# Substitutions in a minibinder against an AraC effector-binding domain-containing protein

The target was an AraC effector-binding domain-containing protein from Actinomycetota.

Target sequence: MFKRKVKAKEYSSITIAGLEIVTNSIMMPTSTYEDSLLPELWEEFWSIFPKLGVRSTGTCFGVATPLDQNTDPGKIKYLAGVEFKRGVPPGLEFKTVIVPAGKYVRYTHKGPMENLKESYLDAYTNWFPKTKMEMRNAPHLELYDERFDPTSNKCEMDILIPVK

Starting binder: SRRRRRRNRRLIAEIEEQLEELEEIREEWREEREEAGGKSSRADSQLEVVDNMIRAAEFRKRELQ

Computed backbone of the complex, before any changes:
């Protein structure tokens, strides 16, 4: 099967504000997307954000950072949020993360979200190694845009892996 | 309970299957690093990912025992 050549893309710094939790990585054995607490986190985000009346770019990101794997194996810190270009208005209940500028490669998940685990496993243990690129120490991102419909068997979202 | 113990045995078997796959991946990267004279930042990066996954899997298995 021929796949499109993988290209790293340079991103400027990204300011993202939203809700954050600590949860198990979806790649952890016996974990599922439904058990990951991420659907609930995004539901909570969407119950709040439209009512705030603030201007954002509209592009949404999941921002994932592993905890110390010696003390909290399989745990990540995950922020569900939206991108802001001109800073985050003060007084919001949101946490703000600034993702450093740098290069990313994109793996597109296509299909129902309950299959997201398989996409993560493929991306990190099969697909990314074949790129022959080196991972950069930075937050890992999920990109959600107009392609995304969590109720669709054909929804799309991107996993962005930071590279040197 | 008997139901919980049966469920846990199934989950442990699933984890052991995943560990076997991860250990094969880890060995492949160790071989690549050895072929590069013991220095390969790409292999080290991938080994960190796989080692973290193995550590998480082993932790989960211990919880179920």

All structures and outcomes below are predictions from a structural model, and none was verified by measurement.

## Step 1: V49F

The V49F variant was predicted to be a stronger binder than the parent sequence. Val49, in the binder's second helix, rested against the target's Met135. Phenylalanine kept that contact and also reached Tyr124, so the ring probably covered hydrophobic surface that valine was too short to reach. The binder's Arg42 also ended up near the like-charged target Lys132. V49F was carried forward.

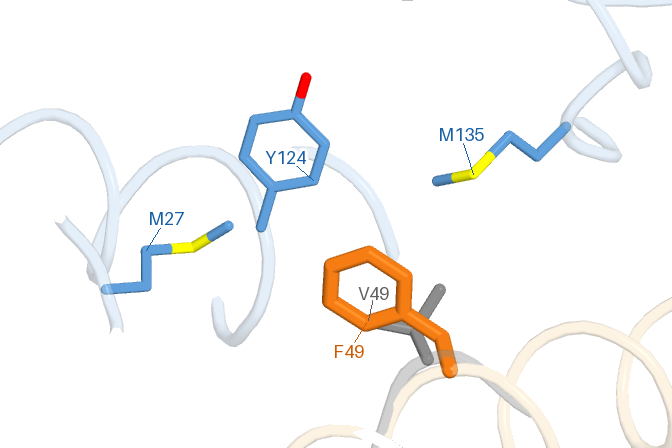
V49F with target Met27, Tyr124 and Met135, showing the old side chain in gray, the new one in orange and the target's residues in blue. Only one of the repeated predictions is pictured each time, with dashes for its possible hydrogen bonds; the text follows the consensus of the predictions, so the two can differ.

## Step 2: S41R

The modelled interaction between the target and the S41R variant suffered. Ser41, in the second helix, made a hydrogen bond to the target's Glu134. Arginine might look like a natural partner for glutamate, but it only lay against Glu134 and brought its positive charge close to the target's Lys164. Trading a hydrogen bond for repulsion was the likely cost, and serine stayed.

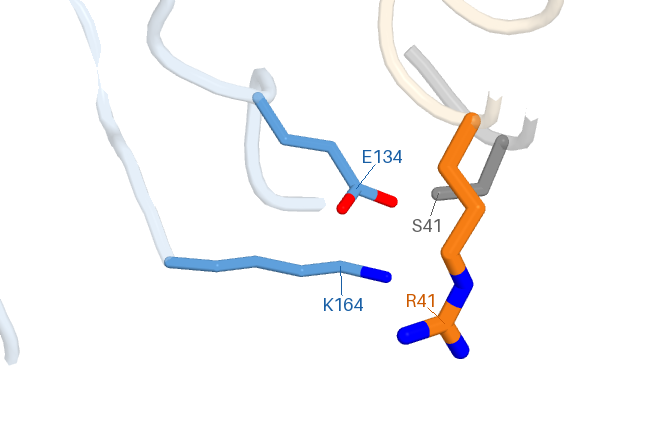
S41R with target Glu134 and Lys164.

## Step 3: A57L

Put simply, A57L was expected to make the binder stick to the target much less tightly. Ala57, in the second helix, sat against the target's Pro29. With leucine, no reliable bound arrangement emerged, so there were no new contacts to inspect. A plausible reading is that the space beside the proline fitted a methyl group and little more. Alanine was kept.

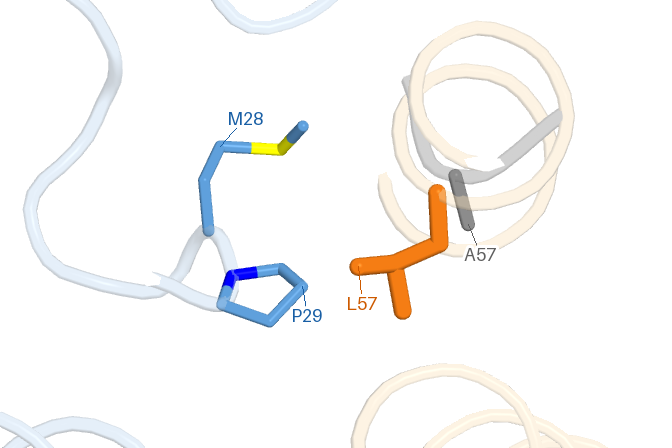
A57L with target Met28 and Pro29.

## Step 4: L11F

L11F came out with about the same predicted binding as the parent sequence. Leu11, in the first helix, touched the target's Thr30, and phenylalanine did likewise. The larger ring found no additional partner, which may explain why the extra hydrophobic surface bought nothing. The substitution was not adopted.

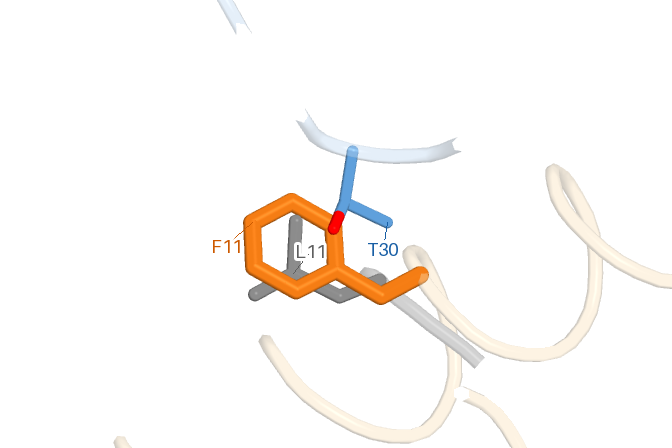
L11F with target Thr30.

## Step 5: R60W

The R60W variant was computed to be a far weaker binder than the parent sequence. Arg60, near the end of the second helix, leaned on the target's Met28 and hydrogen-bonded to Thr30. The tryptophan variant could not be placed on the target with confidence. A broad, rigid ring was probably a poor substitute for a flexible chain whose polar tip could reach the threonine. It was dropped.

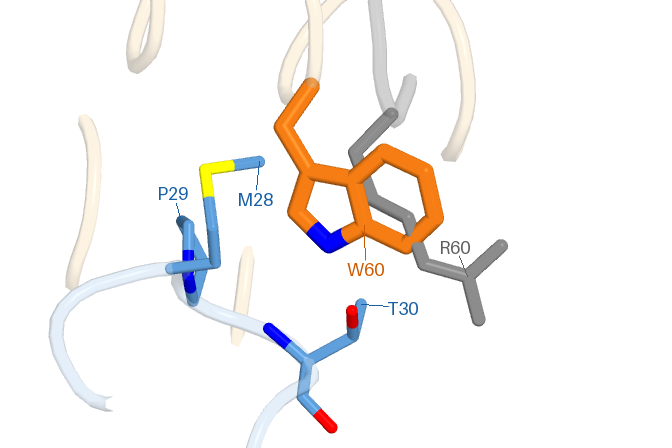
R60W with target Met28, Pro29 and Thr30.

## Step 6: L11I

The interaction with the L11I variant was predicted to suffer badly. Isoleucine still touched the target's Thr30, but the binder's Ile15, a helical turn away, lost its own contact with that residue. Unlike leucine and phenylalanine, isoleucine branches right next to the backbone, which may have disturbed how this part of the helix sat. The contacts alone did not explain so large a drop. Leu11 remained.

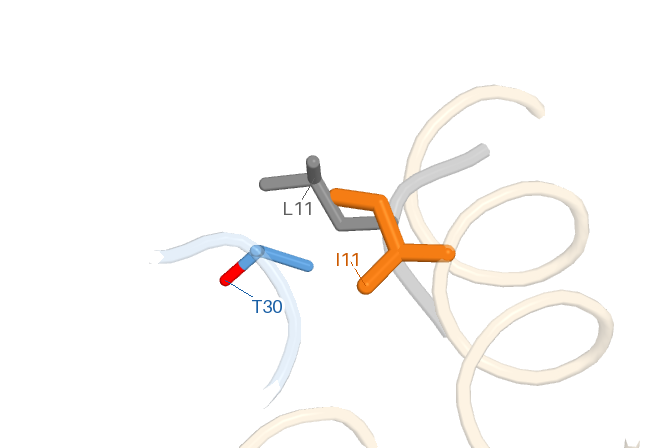
L11I with target Thr30.

## Step 7: R55A

In the model, R55A made the binder stick much less tightly. Arg55, in the second helix, lay against the target's Pro73, whereas alanine had no consistent contact with the target. Arginine's long hydrocarbon stem can cover a proline ring, and losing that cover probably mattered, although the substitution removed a charge too. Arg55 was retained.

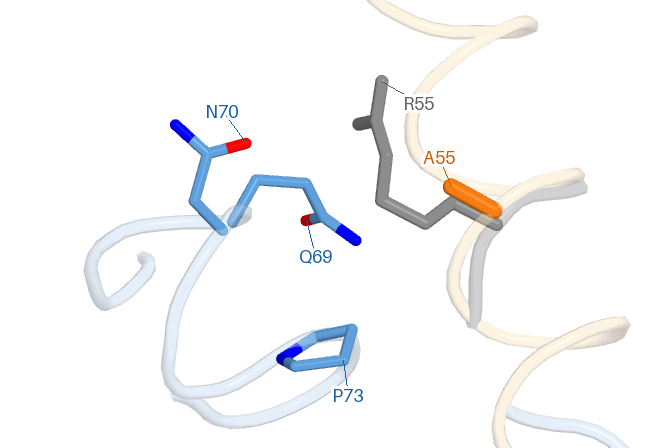
R55A with target Gln69, Asn70 and Pro73.

## Step 8: R42K

R42K gave a binder expected to bind the target less well. Arg42, in the second helix, contacted the target's Lys132 and Met133, despite sharing a positive charge with the former. Lysine was no longer flagged for that charge pairing and still touched Lys132, but it lost Met133. Arginine's longer reach and flat end group apparently counted for more than the repulsion, so it stayed.

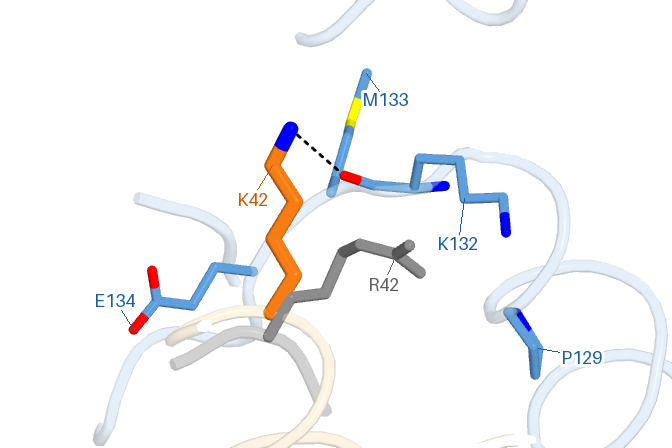
R42K with target Pro129, Lys132, Met133 and Glu134.

## Step 9: I15M

The I15M variant was predicted to bind far more weakly than the parent sequence. Ile15, in the first helix, nestled against the target's Pro29 and Thr30. With methionine, the model settled on no trustworthy complex. Both side chains are hydrophobic, so shape was the likelier issue: a long, flexible chain may have fitted poorly where a compact, branched one had been. I15M was discarded.

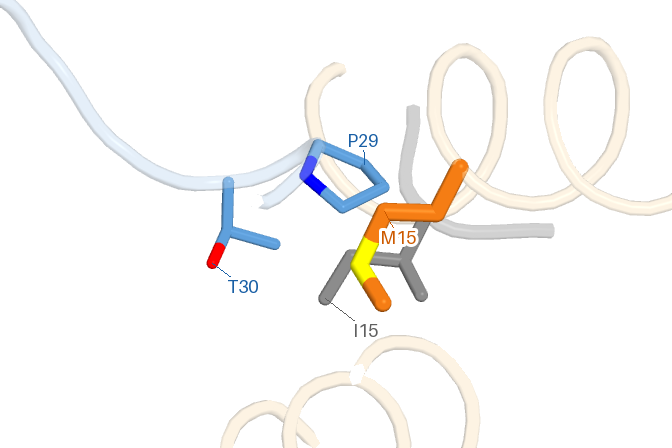
I15M with target Pro29 and Thr30.

## Step 10: A56S

The computed interaction between the target and the A56S variant weakened. Ala56, in the second helix, touched the target's Pro73. Serine preserved this and added a hydrogen bond to the backbone of Gly74. A hydroxyl entering a snug site must give up its bonds to water, and the new bond may not have repaid that cost. Alanine stayed.

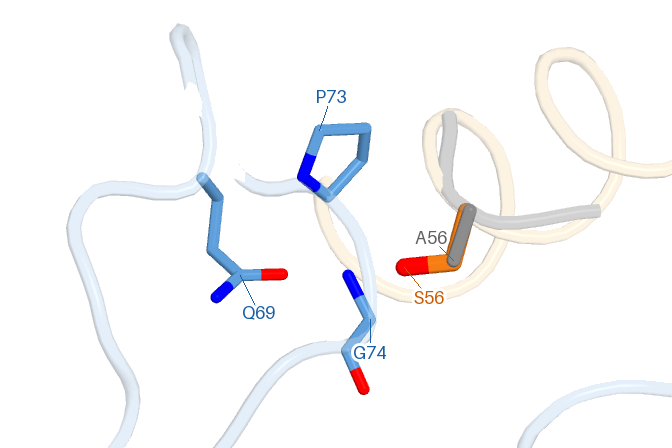
A56S with target Gln69, Pro73 and Gly74.

## Step 11: I25T

In short, I25T was expected to loosen the binder's hold. Ile25, in the first helix, only grazed the target's Thr125, and the smaller, more polar threonine had no lasting target contact. So faint a contact was an incomplete explanation, and isoleucine may also have helped the binder's helices hold together. The parent sequence was unchanged.

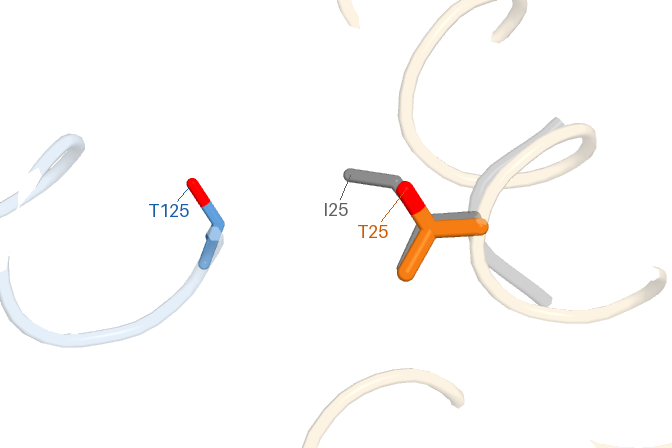
I25T with target Thr125.

## Step 12: R60E

R60E made the binder bind better in the prediction. Arg60 had touched the target's Met28 and hydrogen-bonded to Thr30. Glutamate kept both interactions, fitted more closely against Thr30 and gained a hydrogen bond to its backbone. A carboxylate can accept hydrogen bonds from both a hydroxyl and a backbone NH, which neither arginine nor tryptophan can do, and this probably suited the loop. R60E joined V49F in the parent sequence.

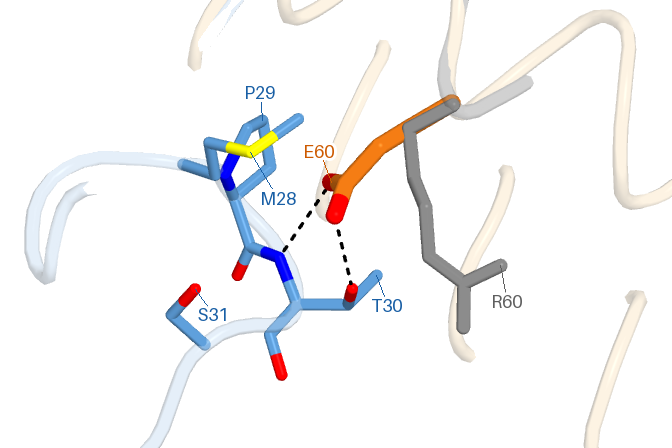
R60E with target Met28, Pro29, Thr30 and Ser31.

## Step 13: Q46M

The Q46M variant was essentially no different from the parent sequence in predicted binding. Gln46, in the second helix, rested on the target's Phe128, as did methionine. The two side chains are similar in length, which suggested that reaching the ring mattered more than the polarity of the tip. Glutamine was kept.

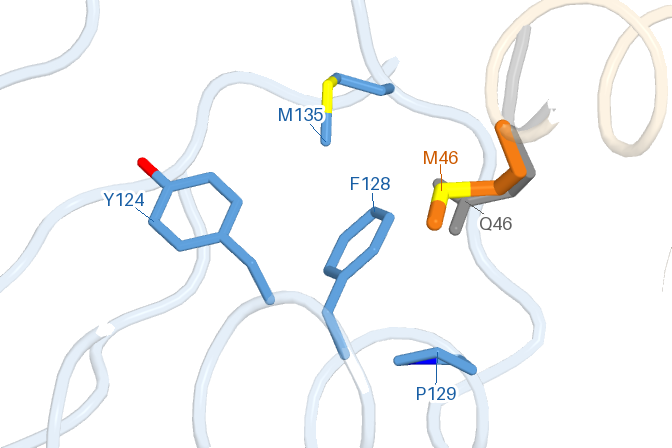
Q46M with target Tyr124, Phe128, Pro129 and Met135.

## Step 14: Q18Y

The modelled strength of the interaction was largely unaffected by Q18Y. Gln18, in the first helix, hydrogen-bonded to the backbone of the target's Met27 and touched Pro29. Tyrosine managed both and also reached Leu121, while the binder's Phe49 picked up a contact with Met27. These additions brought no clear gain, for reasons the contacts did not reveal, and Q18Y was not carried forward.

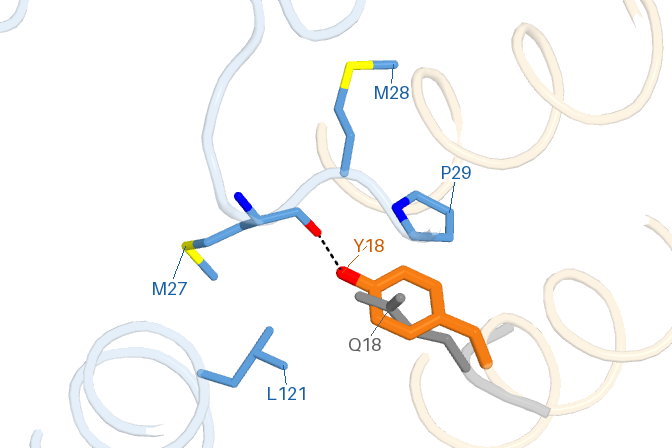
Q18Y with target Met27, Met28, Pro29 and Leu121.

## Step 15: I15E

Put simply, I15E was predicted to make the binder stick far less tightly. Isoleucine had covered the target's Pro29 and Thr30, and the glutamate variant yielded no dependable binding geometry. Like methionine, glutamate is longer and lacks a branch near the backbone, and it would also have pressed a charge against a nonpolar proline ring. It was set aside.

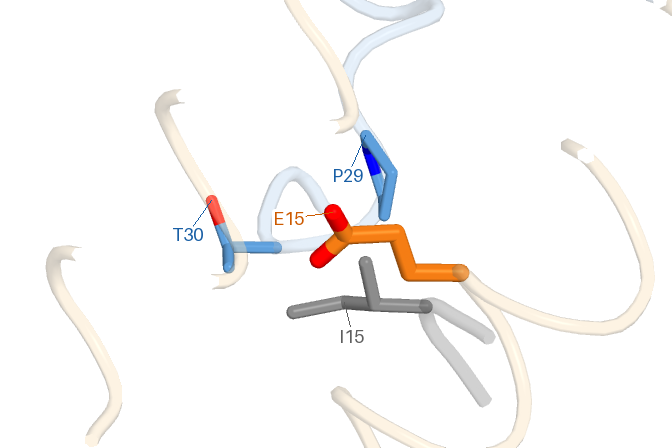
I15E with target Pro29 and Thr30.

## Step 16: A56G

A56G left the expected binding about where it was. In the current parent sequence, Ala56 contacted the target's Met28 and Pro73. Glycine only brushed those residues and Gly74, while the neighboring binder residue Arg55 gained a contact with the target's Gln69, perhaps offsetting the loss. Together with A56S, this hinted that removing the methyl group was easier to tolerate than adding a hydroxyl. Ala56 remained.

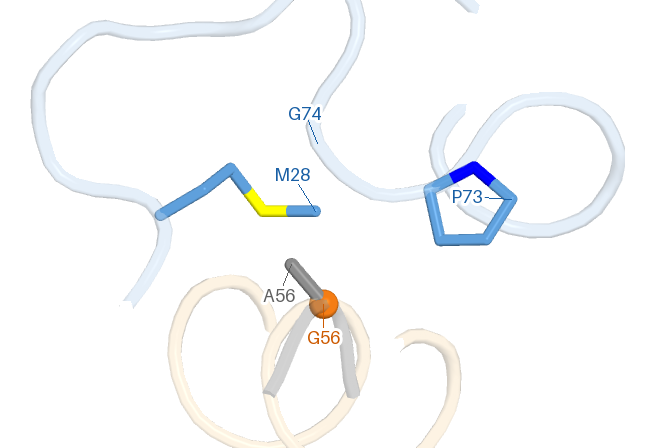
A56G with target Met28, Pro73 and Gly74.

## Step 17: Q18W

The Q18W variant was computed to bind about as well as the parent sequence. Tryptophan kept glutamine's contact with the target's Pro29 and reached Leu121, but gave up the hydrogen bond to the Met27 backbone. The binder's Ile15 also lost touch with Thr30, and its Met53 with Met27. Gains and losses may have cancelled, though with tyrosine also neutral, the position may simply have been tolerant. Gln18 stayed.

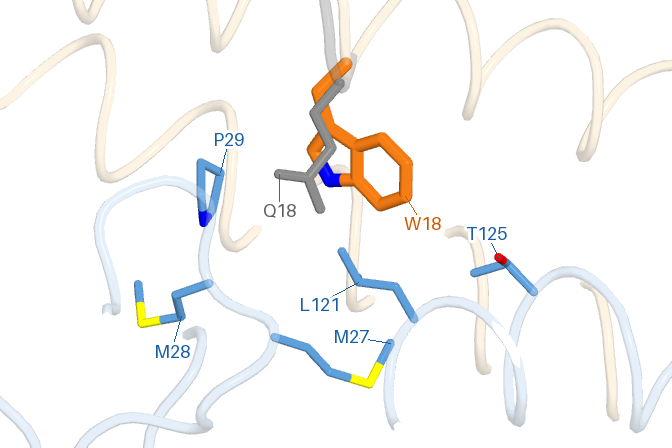
Q18W with target Met27, Met28, Pro29, Leu121 and Thr125.

## Step 18: I15V

The predicted interaction between the target and the I15V variant benefited. Ile15 had touched the target's Pro29 and Thr30, while valine, a carbon smaller, touched only Pro29. No added contact explained the gain. Given the results for methionine and glutamate, the site probably preferred a short, branched, nonpolar side chain, and valine may have let the helix settle more comfortably. I15V was adopted.

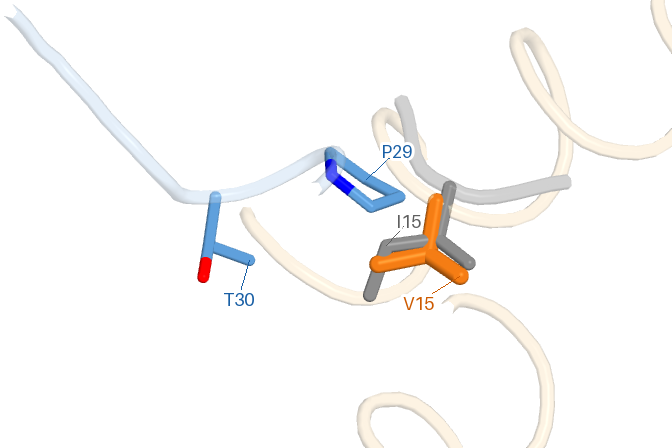
I15V with target Pro29 and Thr30.

## The resulting design

The best design overall was I15V/V49F/R60E. It was predicted to bind far better than the starting binder, with a confidently modelled interface.

Final binder: SRRRRRRNRRLIAEVEEQLEELEEIREEWREEREEAGGKSSRADSQLEFVDNMIRAAEFEKRELQ

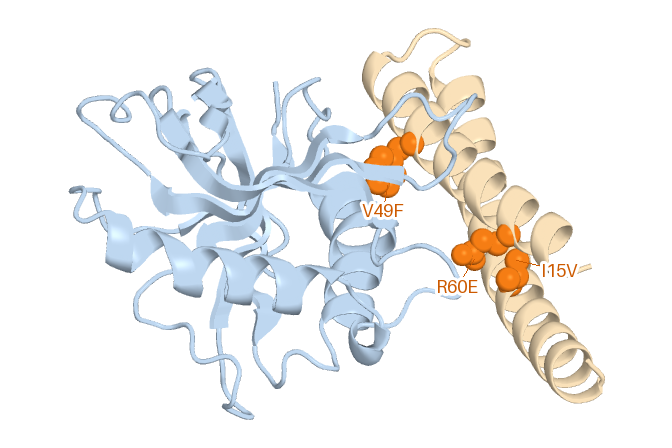
The whole final complex, with the target in pale blue, the binder in pale orange and the side chains that differ from the start as orange spheres.

## What this target wants from a binder

Around the target's Met27 to Thr30 loop, the predictions favored a close fit. Pro29 was best met by small nonpolar side chains, valine at binder position 15 and alanine at 57. Methionine or glutamate at 15 and leucine at 57 were substitutions to avoid. Thr30 was best served by a hydrogen-bond acceptor, glutamate, at 60, where tryptophan fared very poorly. Position 11 accepted leucine or phenylalanine, but not isoleucine.

At the target's Tyr124 and Met135, the predictions favored more bulk, supplied by the binder's aromatic Phe49. Nearby, they preferred the small hydrogen-bonding Ser41 for Glu134, Arg42 over lysine for Lys132 and Met133, and the hydrophobic Ile25 over threonine beside Thr125. At the target's Pro73, they favored the long side chain of Arg55 alongside a small residue without a hydroxyl at 56.

Binder positions 18 and 46 tolerated the substitutions tried, without predicted benefit. Trp29, Asn52, Met53 and Phe59 of the binder also contacted the target but were never varied. Overall, the predictions favored matching size and chemistry to each site, since an extra contact or hydrogen bond did not by itself mean tighter modelled binding.